# Nanobody substitutions against a Conexibacter ApaG domain protein

Target, an ApaG domain protein from Conexibacter (possibly one domain of the full protein): MEADLLLCDHAEAINGKLYIMGAAWNLLQAPEQAITIALAIVVKVAWDEADTSHELIAELLDADGERIVMNGEPVAPSGRFELGRPTGVKPGSTLNMPLAFNLSGLVLGVGQYEWRLTIDGDPVARAPFAVVDPVAAV

Starting nanobody (numbered sequentially along the chain, as is the target): QVQLVEYGGGSVQAGGYLRLSCVASGSLPGVIEYGWYRQAPGKERELVASIKNDGGTKYADSVKGRFTISRDNAKNTVYLQMNSLKPEDTAVYYCAALKDDPYGTRYWGQGTQVTVSS

Modelled complex:
């Protein structure tokens, strides 16, 4: 199973479509307060993977590959999803399932980070980014 | 953070009651129906109750009159009130959300164990 992952400021999956605002960045200036990071995801589901439940996990990792923890919990939004096989679609078609997470209250210091997307235990996408000091970044 | 999280499972004696909660992420828009399903060991997962956006409800025959599904849209939470519990109600209970999309996409929670002892 394949997926695309895009960092953005806000995303919603509505009626089989993604609505995305403030996308495609991989660099943040160090914020003075908590921020929101959104994940816009398209899961590319093969026909034989439809009508079956799948588990998706997005993990926020630091530069050492360790999970970022906030309030005693890893920052690792997850979901379990199952697509049907729509009537009138040719068997063997790939189905695009849009998915969004909006993660508020993130407090991130200067450093290197990566979002890692896993489906059914397999890594399928990653989105690295950096938080920089505004003075040093000039 | 999971898109659906079940709460309120546990162990009770027959004739007891439990209230399950399913909290949906605020980023799960476009849900047209929530459902509670259950799966006992070695059994297939079965629908217990569902609630549509228009307030329409449906119940399995085995739980009619004992279980009540309800929702609080402001909290993105769906409840299952389970009264007069029987040992045959013992199962893992799953919350599910049906999205309004061309695929009939359904999201599942991780499940919560309900055990009813004699």
């Amino acid at each position: 199973m394949e997926a695309d992952l895009l960092l953005c400021d806000h995303a919603e999956a509505i009626n089989g479509k993604l609505y995305i605002m403030g996308a495609a960045w991989n660099l943040l200036q160090a914020p003075e307060q908590a921020i929101t990071i959104a994940l816009a995801i398209v899961v590319k589901v093969a026909w034989d993977e439809a009508d079956t439940s799948h588990e998706l996990i997005a993990e926020l990792l630091d530069a050492d590959g360790e999970r970022i923890v906030m309030n005693g919990e890893p920052v690792a939004p997850s979901g379990r999803f199952e697509l049907g096989r729509p009537t009138g679609v040719k068997p063997g078609s790939t189905l695009n399932m849009p998915l969004a997470f909006n993660l508020s209250g993130l407090v991130l210091g200067v450093g290197q980070y990566e979002w890692r997307l896993t489906i059914d235990g397999d890594p399928v996408a990653r989105a690295p980014f950096a938080v920089v000091d505004p003075v040093a970044a000039v | 953070q999971v898109q659906l999280v079940e709460y309120g499972g546990g162990s009770v004696q027959a004739g007891g009651y439990l209230r399950l909660s399913c909290v949906a992420s605020g980023s799960l828009p476009g849900v047209i129906e929530y459902g509670w399903y259950r799966q006992a060991p070695g059994k297939e997962r079965e629908l217990v109750a569902s609630i549509k956006n228009d307030g329409g409800t449906k119940y399995a025959d085995s739980v009619k009159g004992r279980f009540t599904i309800s929702r609080d849209n402001a909290k993105n939470t769906v409840y299952l009130q389970m009264n007069s519990l029987k040992p045959e109600d013992t199962a893992v209970y799953y919350c599910a959300a049906l999205k309004d999309d061309p695929y009939g996409t359904r999201y599942w929670g991780q499940g919560t164990q309900v055990t009813v002892s004699s």

All structures here were computed, and every effect on binding is a judgement from a predicted interface rather than a measurement.

## CDR1 and CDR3

Design 1 made the substitutions P29F/K99R in the starting nanobody, which served as the reference (the best design so far). In CDR1, Pro29 grazed target Ala13 and Ile14, while Lys99 in CDR3 hydrogen-bonded to the backbone of target Ala13. The computed call was greatly weakened binding relative to the reference. The variant could not be placed reliably on the target, so neither its contacts nor the cause of the loss could be read.

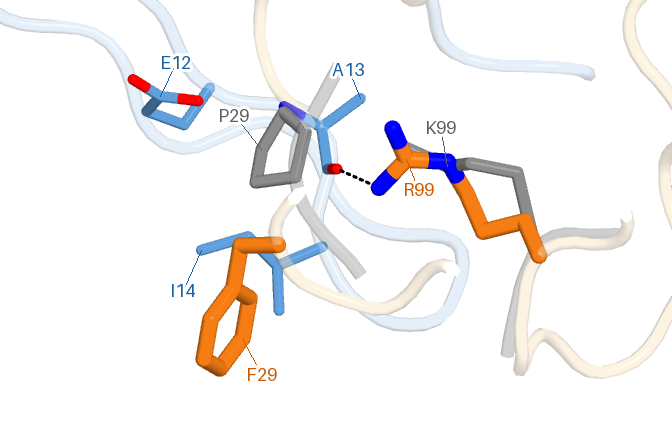
P29F and K99R near target Glu12, Ala13 and Ile14, with old side chains in gray, new ones in orange and target residues in blue. Only one of the repeated predictions is pictured each time, with dashes for its possible hydrogen bonds; only those that persist from model to model count as bonds in the text.

Design 2 was S27I/R106Y/Y107K. Binder Ser27 lay lightly against target Ala100, Phe101 and Asn102. In CDR3, Arg106 paired its backbone with that of target Glu82, and Tyr107 rested on target Phe81 and Leu99. What the substitutions produced was much weaker predicted binding, with no dependable pose. Putting a charged lysine against two hydrophobic side chains was a plausible cause, although it was not tested alone.

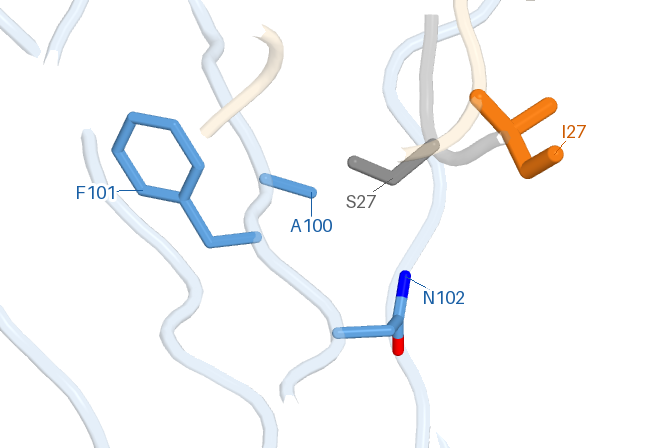
S27I beside target Ala100, Phe101 and Asn102, with the variant laid onto the reference pose.

Design 3 combined P29H/P102V/Y103N. Like Pro29, binder Pro102 made only marginal contact, in its case with target Asn15, Gly16 and Pro86. Binder Tyr103 lay against target Leu83, Leu95 and Asn96 and hydrogen-bonded to the backbones of Gly84 and Asn96. Once these were introduced, the nanobody became a far weaker binder in the prediction, and its position was uncertain. Asparagine offers much less nonpolar surface than tyrosine, which may have left the target leucines poorly covered.

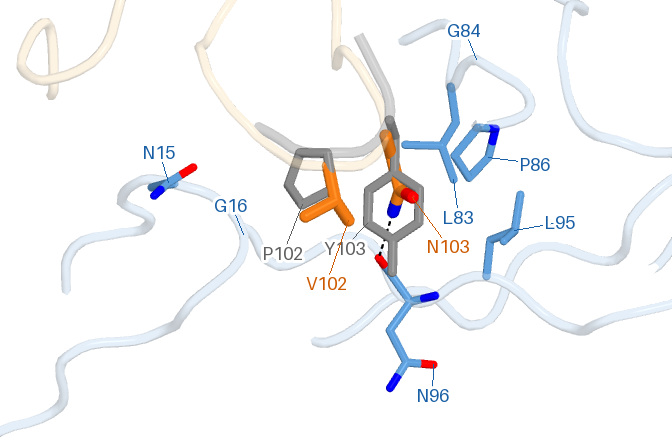
P102V and Y103N with target Asn15, Gly16, Leu83, Leu95 and Asn96.

Design 4 carried S27A/R106K, altering the serine near target Phe101 and the arginine whose backbone bonded to target Glu82. The variant was predicted to be less able to bind, a plain rather than a large loss, and gave no trustworthy pose. Lysine keeps both the positive charge and the backbone groups, and alanine removes only a hydroxyl, so the known contacts offered no clear explanation.

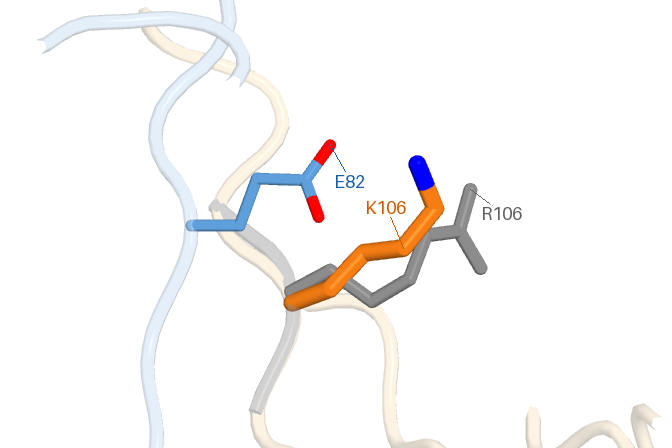
R106K next to target Glu82.

Design 5 was P29L/P102V/R106N, replacing the prolines on either side of the target's Ala13–Gly16 stretch and the arginine at target Glu82. The modelled call was sharply weakened binding relative to the reference, without a settled placement. Proline restricts the backbone, so removing it from both loops may have loosened them. The charge lost from beside Glu82 could also have contributed.

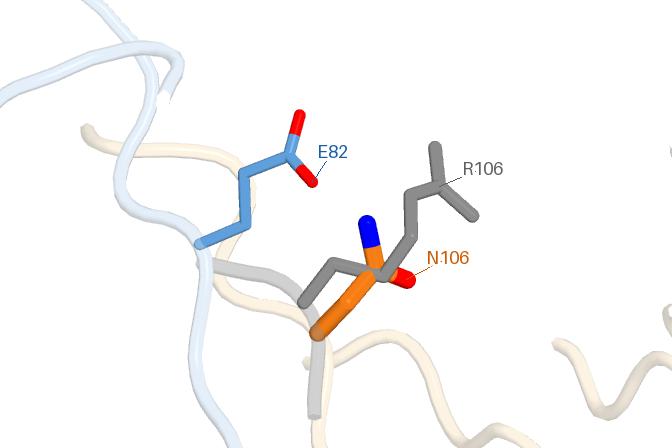
R106N next to target Glu82.

Design 6, P29S/G56S/P102V, replaced the same lightly contacting prolines along with CDR2 Gly56, which had no consistent contact with the target. The result was much weaker expected binding and an unresolved pose. P102V had now appeared in three large losses, but always with a change at Pro29, so their effects could not be separated.

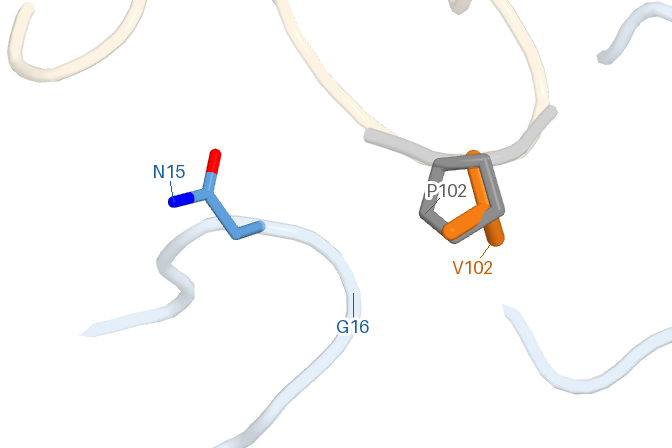
P102V near target Asn15 and Gly16.

## The middle of CDR3 and its surroundings

Design 7 introduced S27D/T105V. Binder Ser27 bordered target Phe101, and Thr105 in CDR3 brushed target Glu82, Leu83 and Met97. With this pair, the nanobody became a much weaker predicted binder and had no reliable orientation. Aspartate may have been poorly suited to an aromatic neighbour, while valine keeps the shape of threonine but loses a hydroxyl that could help organise the loop.

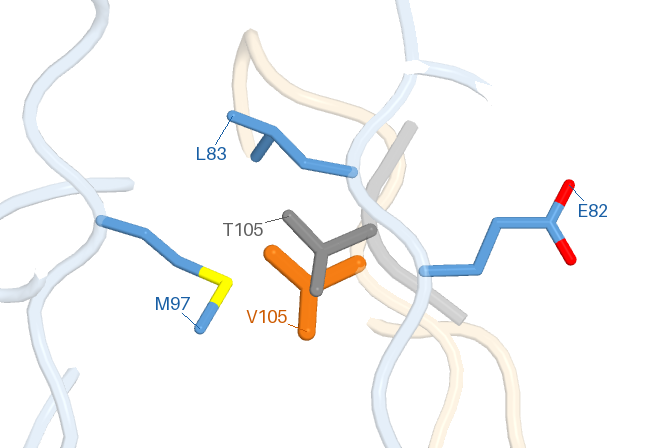
T105V among target Glu82, Leu83 and Met97.

Design 8 paired P29S/T105V, changing the light contacts at target Ala13 and Ile14 and at target Leu83 and Met97. This variant was predicted to be far less able to bind, and its placement was again doubtful. The nonpolar valine might have seemed a good match for leucine and methionine, but it had shown no benefit with either partner substitution.

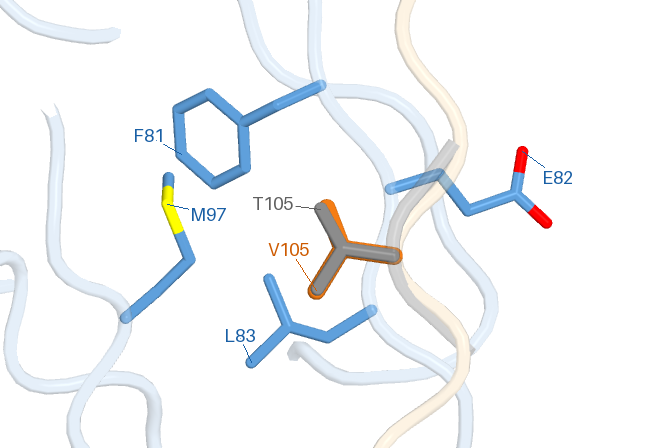
T105V laid onto the reference pose, with target Phe81, Glu82, Leu83 and Met97.

Design 9 was D101T/Y103E. Binder Asp101 sat against target Asn15, and Tyr103 covered target Leu83, Leu95 and Asn96. Computed binding was greatly weakened relative to the reference, and no convincing pose emerged. Glutamate is costly to strip of water and would be a poor partner for leucines, a likely problem even though D101T may have shared the blame.

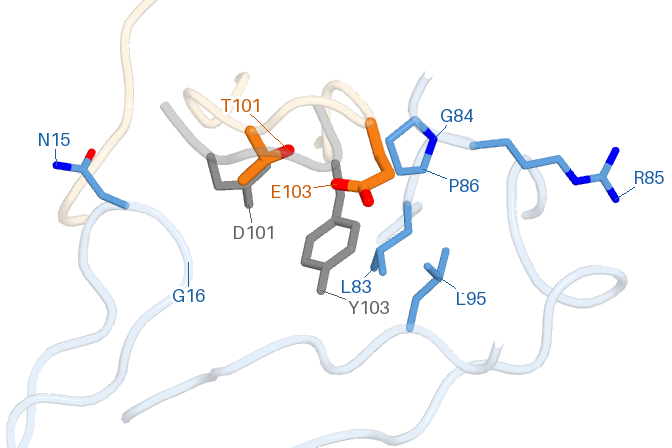
D101T and Y103E laid onto the reference pose, near target Asn15, Leu83, Pro86 and Leu95.

Design 10 made P29V/D101K/P102N. All three binder residues faced the target's Ala13–Gly16 stretch, with Asp101 against Asn15 making the firmest contact. What this produced was weaker predicted binding, with the pose left uncertain. A charge reversal and the removal of both prolines could each have disturbed the loops, though nothing in the contacts explained why the loss was less severe than most earlier ones.

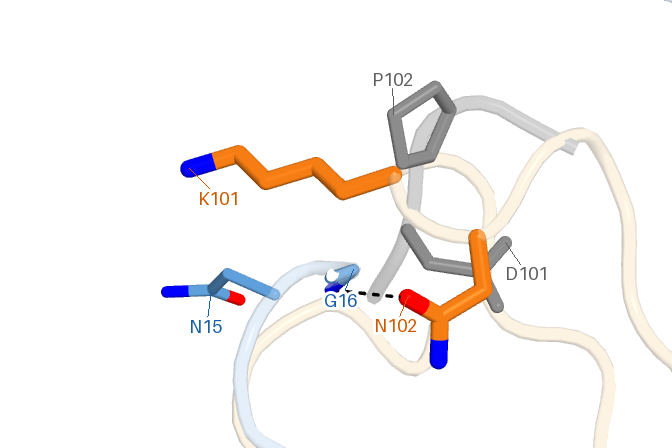
D101K and P102N beside target Asn15 and Gly16.

Design 11, Y103W/T105I, enlarged the tyrosine lying on target Leu83 and Leu95 and the threonine skimming target Leu83 and Met97. Once these were in place, the nanobody became a far weaker binder in the model and could not be positioned with confidence. With asparagine, glutamate and now tryptophan all appearing in large losses, position 103 seemed to need the particular shape of tyrosine, although each test included other changes.

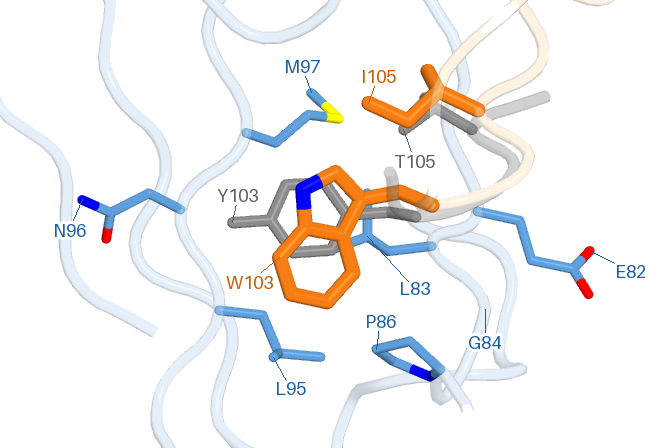
Y103W and T105I with target Leu83, Pro86, Leu95, Asn96 and Met97.

## The base of CDR3

Design 12 was K99R/Y107F. Binder Lys99 hydrogen-bonded to the backbone of target Ala13, and Tyr107 lay on target Phe81 and Leu99. The variant was predicted to be far better able to bind, and it became the reference.

Arg99 bonded to the backbone of target Pro98 instead, Phe107 kept the contacts with Phe81 and Leu99, and framework Gln3 gained contact with target Gly79. Removing the tyrosine hydroxyl may have let the ring settle on this hydrophobic patch without burying a polar group. K99R had also been in design 1, so it was not beneficial in every setting, and neither substitution was isolated here.

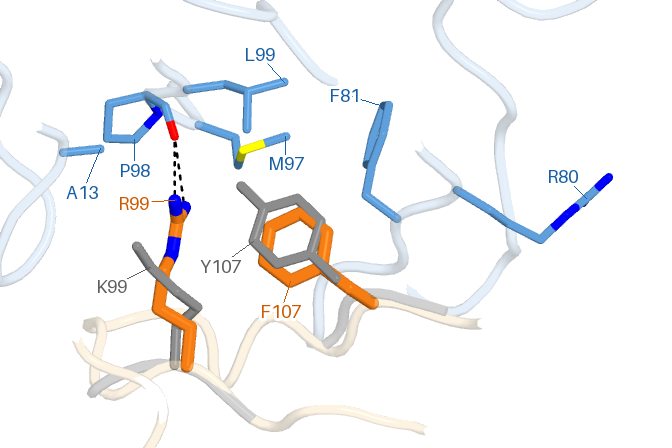
K99R and Y107F with target Ala13, Phe81, Pro98 and Leu99.

Design 13 applied G56S/F107Y to that reference. Binder Gly56 still had no steady contact, while Phe107 rested on target Phe81 and Leu99. The predicted call was strongly weakened binding, with no secure pose. Arg99 was still present, so the loss supported the idea that the hydroxyl at position 107 was unfavorable. An indirect effect of G56S, also part of design 6, remained possible.

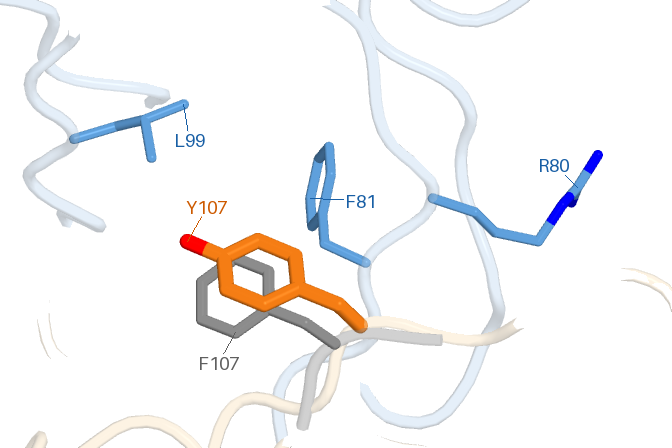
F107Y against target Arg80, Phe81 and Leu99.

## The rim of the interface

Design 14 introduced P29F/G30N in CDR1. Pro29 only grazed target Ala13, and Gly30 made no regular contact. What the pair produced was tighter predicted binding, and both substitutions were carried into the new reference.

Phe29 lay against target Glu12, Asn30 lightly touched target Ile14 and Asn15, and binder Pro102 now sat firmly on target Gly16. The ring probably added contact surface along the edge of the site. Since P29F had been part of a large loss in design 1, its value may have depended on Asn30 or Phe107, and a rigid proline was evidently not essential at position 29.

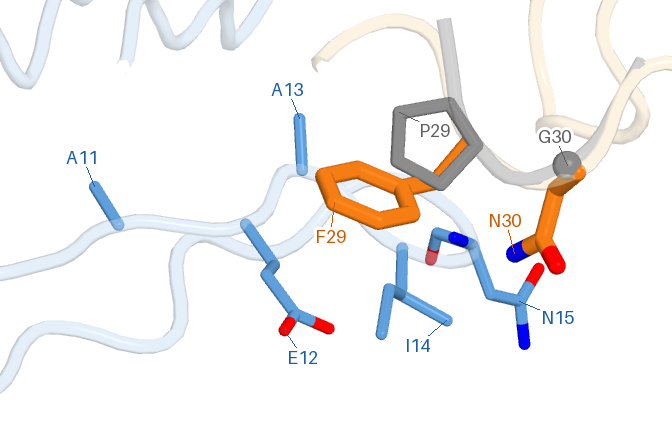
P29F and G30N along target Glu12, Ala13, Ile14 and Asn15.

Design 15 was R99T/G104K/R106D. Binder Arg99 bonded to the backbone of target Pro98, Gly104 skimmed target Glu82 and Gly84, and Arg106 was paired with Glu82 through the backbone. With these introduced, the nanobody became a much weaker predicted binder, lacking a reliable pose. Threonine was probably too short to reach Pro98, and aspartate may have been repelled by Glu82. The share due to Lys104 was unknown.

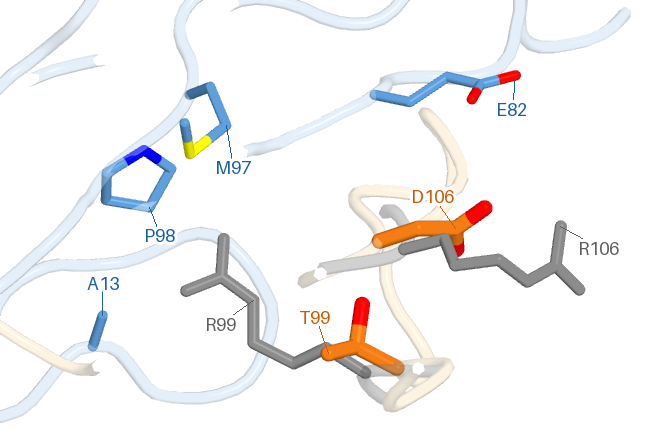
R99T and R106D laid onto the reference pose, with target Ala13, Glu82, Met97 and Pro98.

Design 16 combined F29Y/T105Y. Binder Phe29 leaned on target Glu12, and Thr105 was in slight contact with target Phe81, Glu82, Leu83 and Met97. The variant was expected to be far less able to bind, and its placement was unresolved. A tyrosine may not have fitted in the space occupied by threonine, though the added hydroxyl at position 29 could also have mattered.

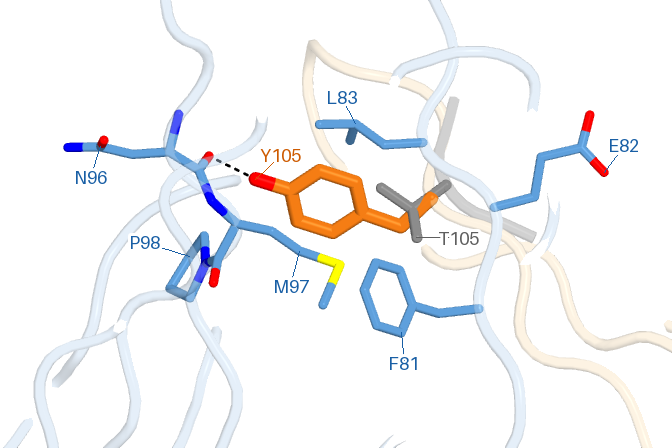
T105Y among target Phe81, Glu82, Leu83 and Met97.

Design 17, P102S/T105I, changed the proline resting on target Gly16 and the threonine near target Leu83 and Met97. The computed call was greatly weakened binding relative to the reference, with no dependable pose. Serine may have relaxed the turn leading to Tyr103. Every design replacing Pro102 or Thr105 had fared worse, suggesting that both helped shape CDR3, though neither was changed alone.

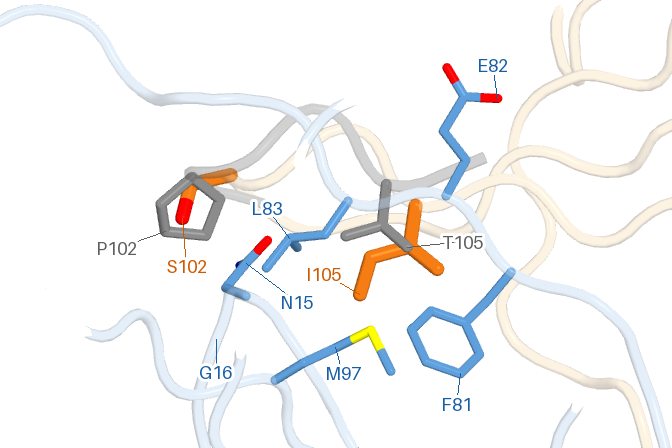
P102S and T105I with target Asn15, Gly16, Glu82, Leu83 and Met97.

Design 18 was L28I/K52A/G104N. Neither Leu28 in CDR1 nor Lys52 in CDR2 touched the target consistently, and Gly104 lay loosely beside target Glu82 and Gly84. What these produced was tighter modelled binding, and all three were kept.

Ile28 and Ala52 still made no steady contact, Asn104 only brushed Glu82, and binder Ser27 lost a hydrogen bond to the backbone of target Asn102. The contacts did not explain the gain, which may have come from changes in loop shape.

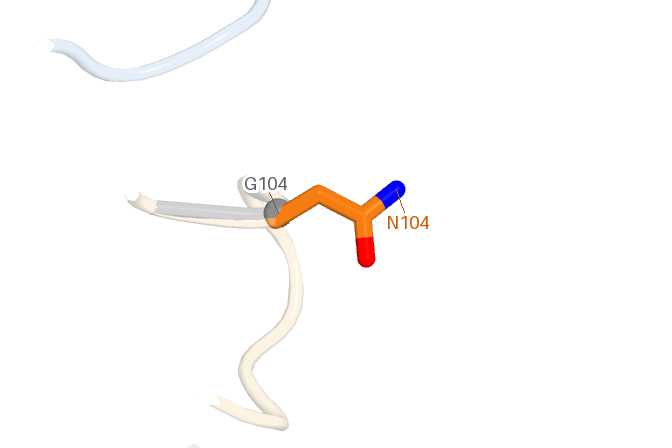
G104N, with no target residue close enough to be drawn.

## What the target wants from a binder

The best design overall was design 18, carrying L28I/P29F/G30N/K52A/K99R/G104N/Y107F. Its interface was confidently modelled, and it was predicted to bind far better than the starting nanobody.

Its sequence: QVQLVEYGGGSVQAGGYLRLSCVASGSIFNVIEYGWYRQAPGKERELVASIANDGGTKYADSVKGRFTISRDNAKNTVYLQMNSLKPEDTAVYYCAALRDDPYNTRFWGQGTQVTVSS

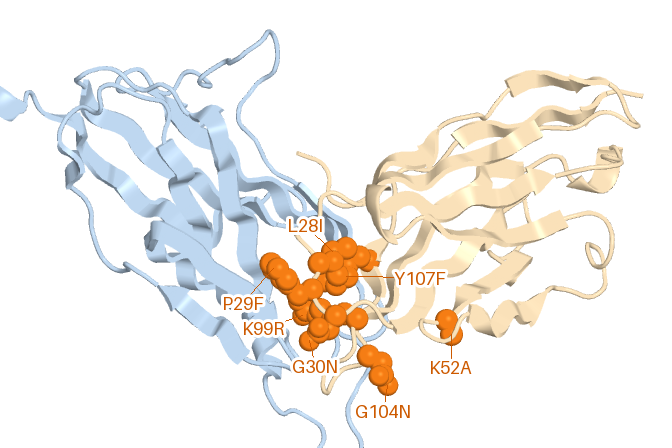
The whole final complex, with the target in pale blue, the binder in pale orange and side chains that differ from the start as orange spheres.

The predictions favored a binder that paired with the backbone of a target strand. Binder Gln1 and Gln3 bonded to target Ser78, Trp108 to Arg80, and Arg106 to Glu82, while Tyr103 continued the pattern at Gly84 in the adjoining loop. The framework residues among these were never varied.

Aromatic side chains covered the neighbouring hydrophobic surfaces. The predictions favored phenylalanine at binder position 107, against target Phe81 and Leu99, and tyrosine at 103, against target Leu83, Pro86, Leu95 and Asn96. Around them, the preferred set included a long arginine at 99 reaching the backbone of target Pro98, and a small serine at 27 against target Phe101. Binder Phe29, accompanied by Asn30, lay on target Glu12, with Asp101 and Pro102 at target Asn15 and Gly16.

The predictions argued against a hydroxyl or a charge at binder position 107, against replacing Ser27, Asp101, Tyr103 or Arg106, and against exchanging Pro102 or making Thr105 more hydrophobic or bulkier. Every design changed several residues at once, so these preferences were inferred from combinations and remained tentative for any single position.